User: A glutamate on a helix marks the site where a nanobody is modelled against my target, a RidA family protein.

Target: MLVIDNPSTVAAPAGAYSHVARVDVGTGTLLFLSGQIALDDDGALVGPGDMAAQATRVFELIGAILAAHGATLADVVNIRTFLTDMAQLPQYGQVRRRVFTGPPPTSTTVEVSRLFRDGALLEVEVVAAVAAS

Starting nanobody: QVQLVESGGGMVQPGGSLRLSCAASGFIITFFAMSWVRRAPGKGPEWVSTIIPGGGKTYYADSVKGRFTISRDNAKNTLYLQMNSLKPEDTALYYCARARGDPRKVSGMSHWGQGTQVTVSS

Here is the predicted structure of the unmutated complex.
Amino acid sequence: MLVIDNPSTVAAPAGAYSHVARVDVGTGTLLFLSGQIALDDDGALVGPGDMAAQATRVFELIGAILAAHGATLADVVNIRTFLTDMAQLPQYGQVRRRVFTGPPPTSTTVEVSRLFRDGALLEVEVVAAVAAS
Amino acid sequence: QVQLVESGGGMVQPGGSLRLSCAASGFIITFFAMSWVRRAPGKGPEWVSTIIPGGGKTYYADSVKGRFTISRDNAKNTLYLQMNSLKPEDTALYYCARARGDPRKVSGMSHWGQGTQVTVSS
Repeated sequence: MLVIDNPSTVAAPAGAYSHVARVDVGTGTLLFLSGQIALDDDGALVGPGDMAAQATRVFELIGAILAAHGATLADVVNIRTFLTDMAQLPQYGQVRRRVFTGPPPTSTTVEVSRLFRDGALLEVEVVAAVAAS
Repeated sequence: QVQLVESGGGMVQPGGSLRLSCAASGFIITFFAMSWVRRAPGKGPEWVSTIIPGGGKTYYADSVKGRFTISRDNAKNTLYLQMNSLKPEDTALYYCARARGDPRKVSGMSHWGQGTQVTVSS
């Protein structure tokens, strides 16, 4: 079964896309999330200039989307991180280590020239996997 | 290791108030959906309330809506349940739980505390 939706646990997407696709595979479920940036419910940037604040907000948004589909950050198996300044990797890493306290997911982290919102220091995209109940 | 330790239970008369606390360790509470679940004498567990990551959206069972308030203090890594206008029907062992499945269902909880007893009687 396939469900593509926008959970009410977060604000609607800023454009023509969906926050999450749920794909049931055998006895398990895969959740594909769109990349998140640090926006509040009104679409304003959280923590301008502050990587730790932005990363915290991004993981809160991901957690809220996952919760709507019966998952948590502990279910993340793949993470892709897009930074605008690789020099801020240590500040991002400090927050990320507090999120993933068990075996960490597979990971890509790259620097990009811009994200779709001025002032966004990072965007994070995850895939989560949940075993059947 | 994930640990959840509840406190703040006790005996109270109908109409009274209590605030339950749940100290969390081994994880950062703001990143997870957190719930209160209760078990009345002779009954199965009943979902009470949930707080979602992010904006702090909250949800309540119909039986407690308007009387109970779930909240958290991220600096103290602690979940709270403020219980007002308590009724004898609220007598139960109250558990703090971290959700993995549907956070508004008992079957969605992955980690549990040991519970704190609330007794409402005259």

How do they meet?

Expert: That glutamate, target E60, touches binder T30 and F31 in CDR1 and P53 in CDR2, numbering sequentially rather than by an antibody scheme. All structures and outcomes here are computed, with no experimental confirmation. Each trial compares a binder mutation with the template, the best design so far.

User: Is it true that P53→S would leave binding unaffected?

Expert: No, predicted binding drops. The proline rests against target E60, G63 and A64, whereas the serine variant cannot be placed reliably. A rigid, nonpolar ring probably suits this helix face better than a small polar group.

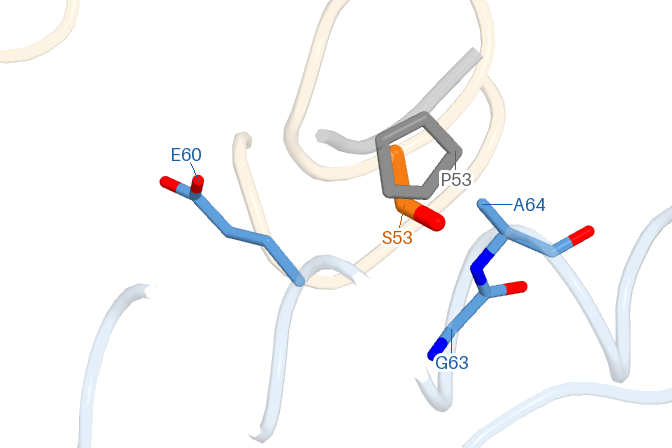
P53→S laid onto the template's pose, with the old side chain gray, the new one orange and target E60, G63 and A64 blue. Here and below, any dashes link polar atoms that lie close in one sampled model; the description keeps to bonds found in a majority of the models.

User: What is the net effect of I52→S, next door in CDR2?

Expert: A net loss in predicted binding. Isoleucine leans on T9 in a target loop, and with serine the nanobody's position becomes uncertain. Losing nonpolar contact with the threonine may be the cause.

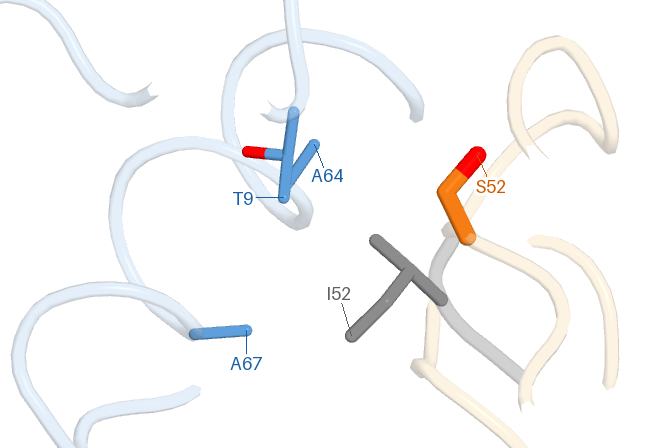
I52→S beside target T9, A64 and A67.

User: I'm tempted to drop R100→W from the panel. Would I miss a better binder?

Expert: No, drop it; modelled binding declines. This CDR3 arginine forms a backbone-to-backbone hydrogen bond with target A71. Tryptophan could in principle keep that bond, yet it yields no dependable arrangement, so its bulk or the lost charge may matter.

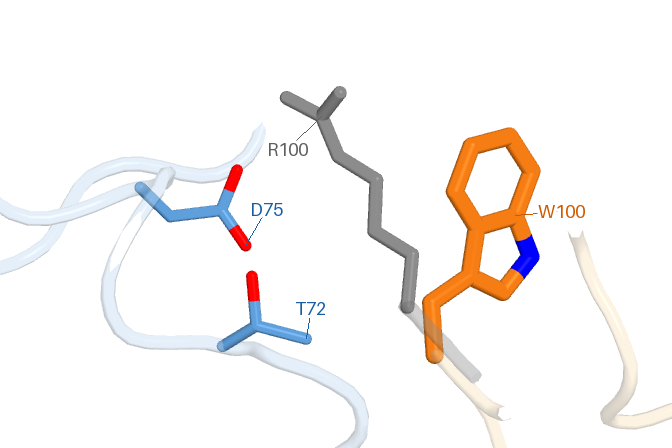
R100→W beside target T72 and D75.

User: Would I28→A, in CDR1, leave binding unchanged?

Expert: No, binding is predicted to rise, and this becomes the template. Alanine touches target R98, as isoleucine does. Elsewhere, binder F31, F32 and I52 gain contacts with target R98, L73 and A67 respectively, while binder P53 loses target A64. The smaller side chain may let its neighbours settle closer.

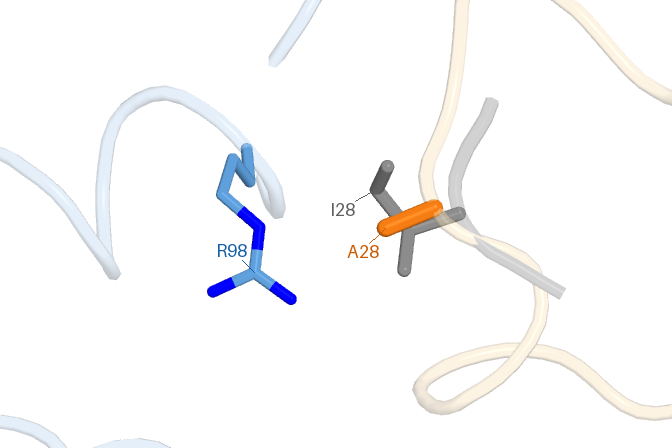
I28→A beside target R98.

User: What does P53→S do on this template?

Expert: It brings a large loss in predicted binding. Proline here meets target E60 and G63, and serine leaves no trustworthy placement. Alanine at binder position 28 does not compensate.

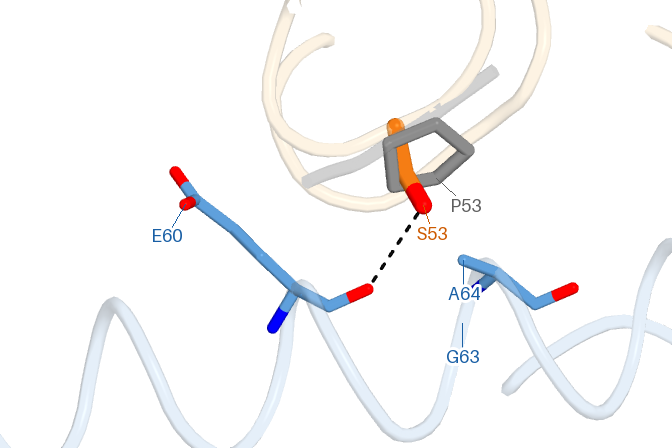
P53→S beside target E60, G63 and A64.

User: Would skipping P103→F, in CDR3, mean missing a better binder?

Expert: Yes, keep it; predicted binding is far better, and it joins the template. Proline only grazes target A67, while phenylalanine lies against it. Binder P53 regains target A64, though binder F32 and I52 lose target L73 and A67 respectively. The target's small alanine plausibly leaves room for a broad ring to cover nonpolar surface.

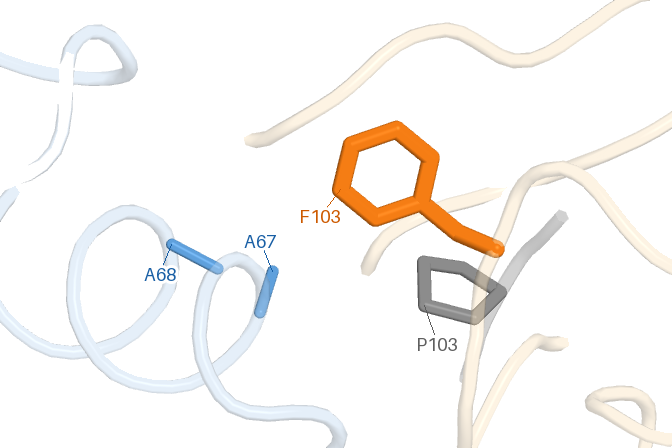
P103→F beside target A67 and A68.

User: Is binding indifferent to F31→V?

Expert: No, it is expected to drop. Phenylalanine spans target T56, F59, E60, L73, R98 and V99. Valine loses T56 and R98, and probably underfills this largely hydrophobic pocket. Binder A28 gains packing and a backbone hydrogen bond with target R98, and binder T30 settles against target E60, without making up the difference.

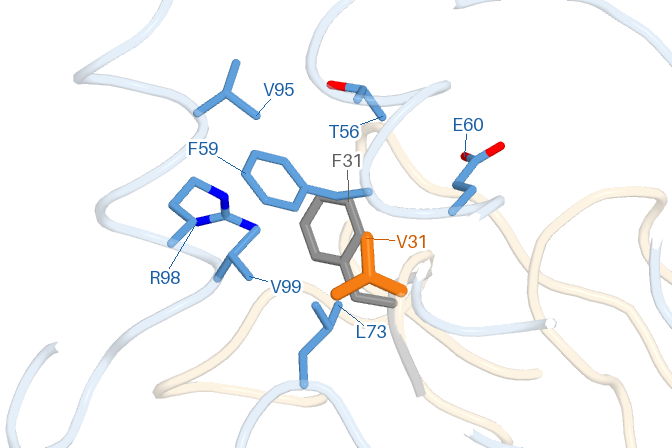
F31→V among target T56, F59, E60, L73, R98 and V99.

User: What is the net effect of G54→R, in CDR2?

Expert: A large loss in computed binding. Glycine just brushes target R57 and E60, and the arginine variant has no reliable docking position. Crowding, or repulsion from target R57, could explain it.

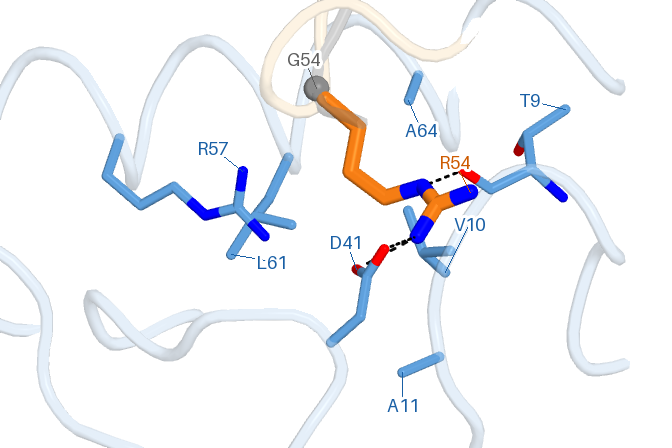
G54→R near target T9, D41, R57 and L61.

User: Would I miss anything by dropping G54→K?

Expert: No, predicted binding declines steeply. Glycine's light contacts again give way to an uncertain placement. Both replacements are long and positive, so size, charge and lost backbone freedom cannot be separated.

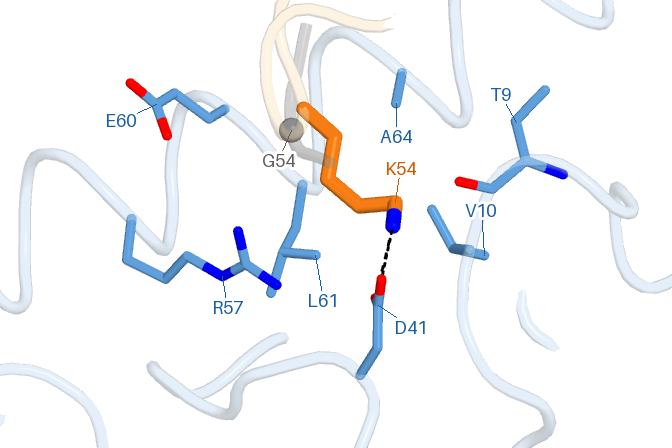
G54→K near target D41, R57, E60 and L61.

User: With F103 in the binder, would P53→S leave binding unaffected?

Expert: No, modelled binding falls sharply. Proline covers target E60, G63 and A64, and serine again leaves the complex ill defined. Even the improved CDR3 apparently cannot stand in for it.

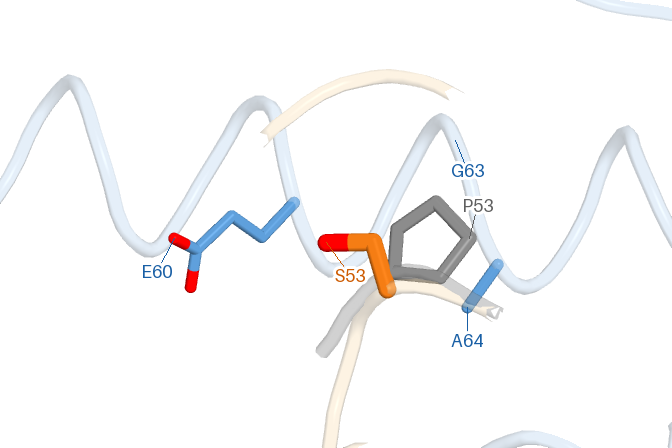
P53→S laid onto the template's pose, beside target E60, G63 and A64.

User: And the net effect of a larger residue, P53→Y?

Expert: A large predicted loss. Proline's fit against the target helix is replaced by no clear binding mode. Tyrosine may be too bulky for so close an approach.

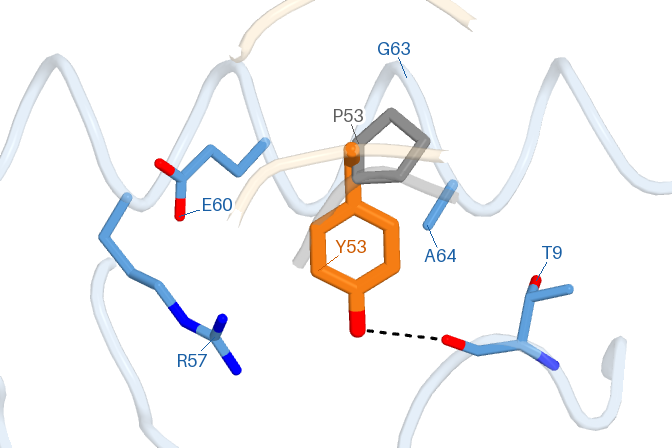
P53→Y near target R57, E60, G63 and A64.

User: Would leaving out P53→M cost me a better binder?

Expert: No, computed binding is far worse. Methionine is nonpolar and flexible, yet offers no dependable substitute for proline's helix contacts. Together, the replacements suggest that proline's compact shape or backbone constraint is what counts.

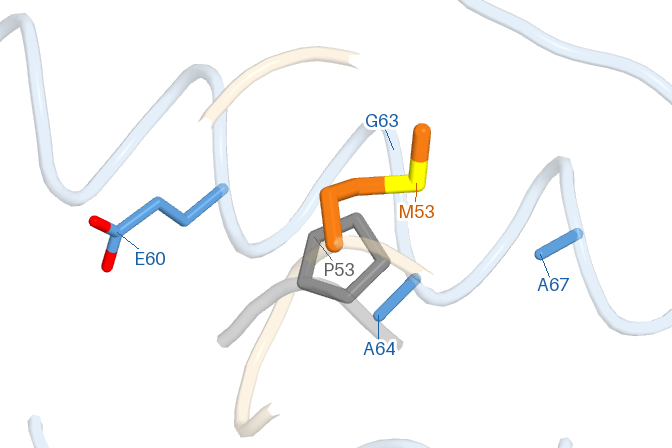
P53→M beside target E60, G63, A64 and A67.

User: Is it true that A28→G would leave binding unaffected?

Expert: Yes, predicted binding is essentially unaffected, and the template keeps alanine. Alanine now only skims target R98, while glycine forms a backbone hydrogen bond with it. Binder T30, F31 and F32 also gain packing against target E60, V95 and L73 respectively, so extra contacts need not mean a better design.

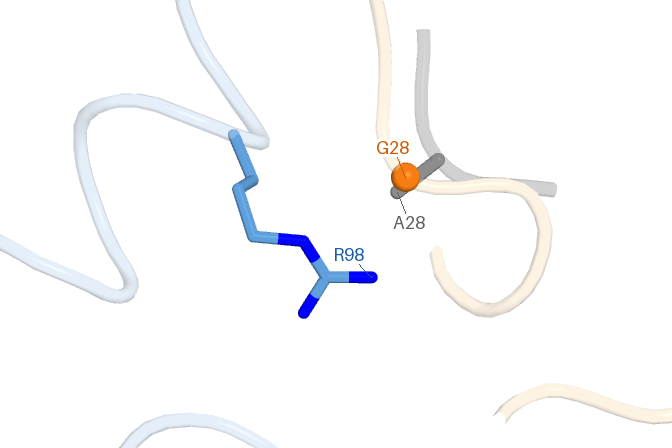
A28→G beside target R98.

User: What is the net effect of G101→A, in CDR3?

Expert: A large loss in expected binding. Glycine lightly touches target G70, and alanine grazes both G70 and A67. These contacts don't explain the loss; perhaps the loop needs a backbone shape that favors glycine.

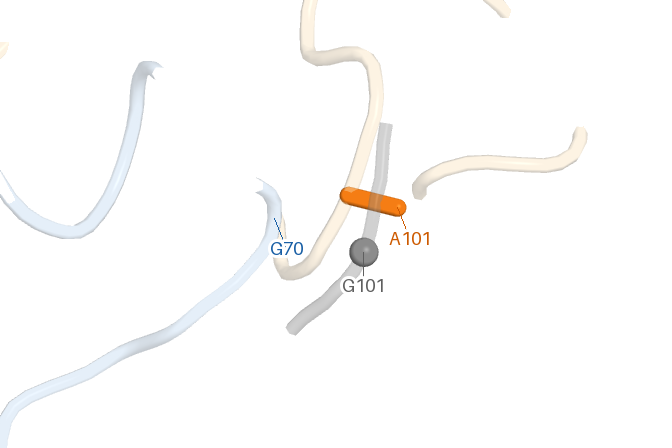
G101→A beside target G70.

User: I'm tempted to skip G101→L. Would I miss an improvement?

Expert: No, predicted binding declines severely. Leucine keeps the faint contact with target G70 and adds another with V130. Since small and large side chains both fare badly, having one at all may be the problem.

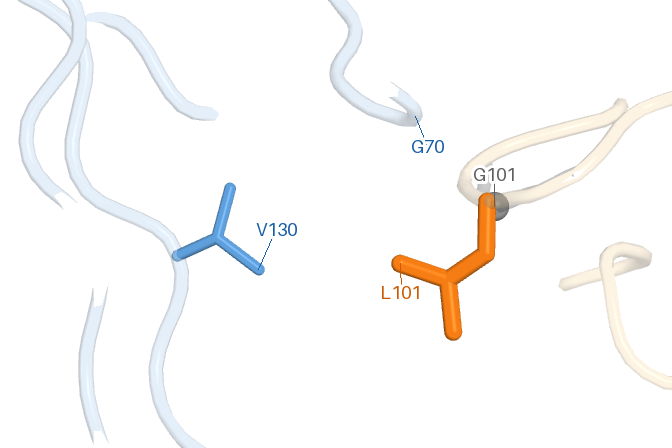
G101→L beside target G70 and V130.

User: Would binding stay the same with F31→S?

Expert: No, it is predicted to drop heavily. Phenylalanine occupies the pocket around target F59, L73 and V99, while the serine variant finds no convincing position. Valine's milder loss suggests that both size and hydrophobicity matter.

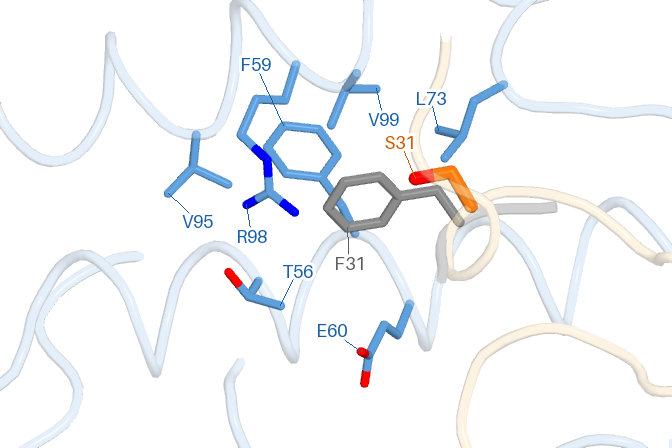
F31→S laid onto the template's pose, among target F59, E60, L73, R98 and V99.

User: What is the net effect of F32→Y, in CDR1?

Expert: A net gain in predicted binding, so it enters the template. Both rings rest on target T72, and the contacts don't explain the gain. The added hydroxyl may suit the partly polar surroundings.

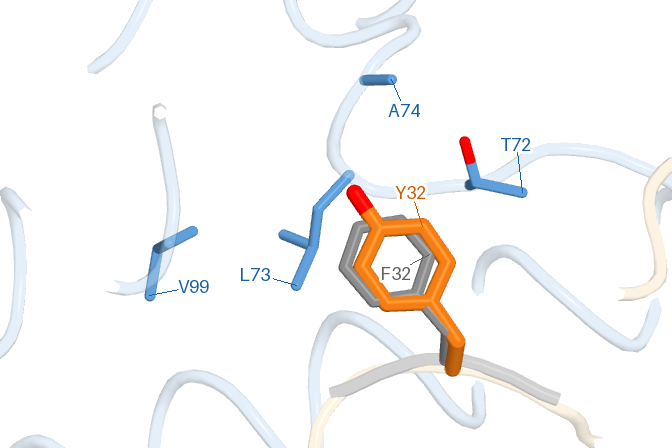
F32→Y near target T72, L73, A74 and V99.

User: Which design is best overall?

Expert: I28→A/F32→Y/P103→F, which is predicted to bind far better than the start and has a confidently modelled interface.

Its sequence: QVQLVESGGGMVQPGGSLRLSCAASGFAITFYAMSWVRRAPGKGPEWVSTIIPGGGKTYYADSVKGRFTISRDNAKNTLYLQMNSLKPEDTALYYCARARGDFRKVSGMSHWGQGTQVTVSS

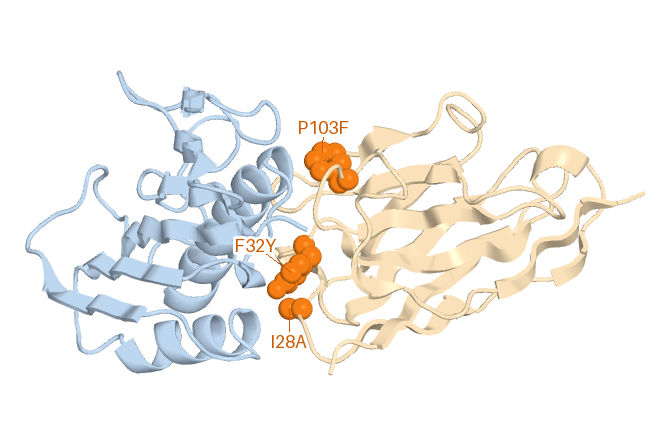
The final complex, with the target pale blue, the binder pale orange and the side chains of I28→A/F32→Y/P103→F as orange spheres.

User: What does this target want from a binder?

Expert: The predictions favor nonpolar rings against its helices: binder F31 in the pocket around target F59, L73 and V99, binder P53 over target G63 and A64, and binder F103 against target T9 and A67. Nearby, they prefer a small residue at binder position 28, tyrosine at 32 and isoleucine over serine at 52.

Polar contacts surround this core in the final model. Binder T30 hydrogen-bonds to target E60, binder K57 to the backbone of target S8, and the backbones of binder G26 and G101 to target T101 and G70 respectively. Binder R100 forms a salt bridge with target D75.

In the binder, the predictions argue against replacing P53, shrinking F31, putting tryptophan at 100, placing long positive residues at 54 or giving G101 a side chain.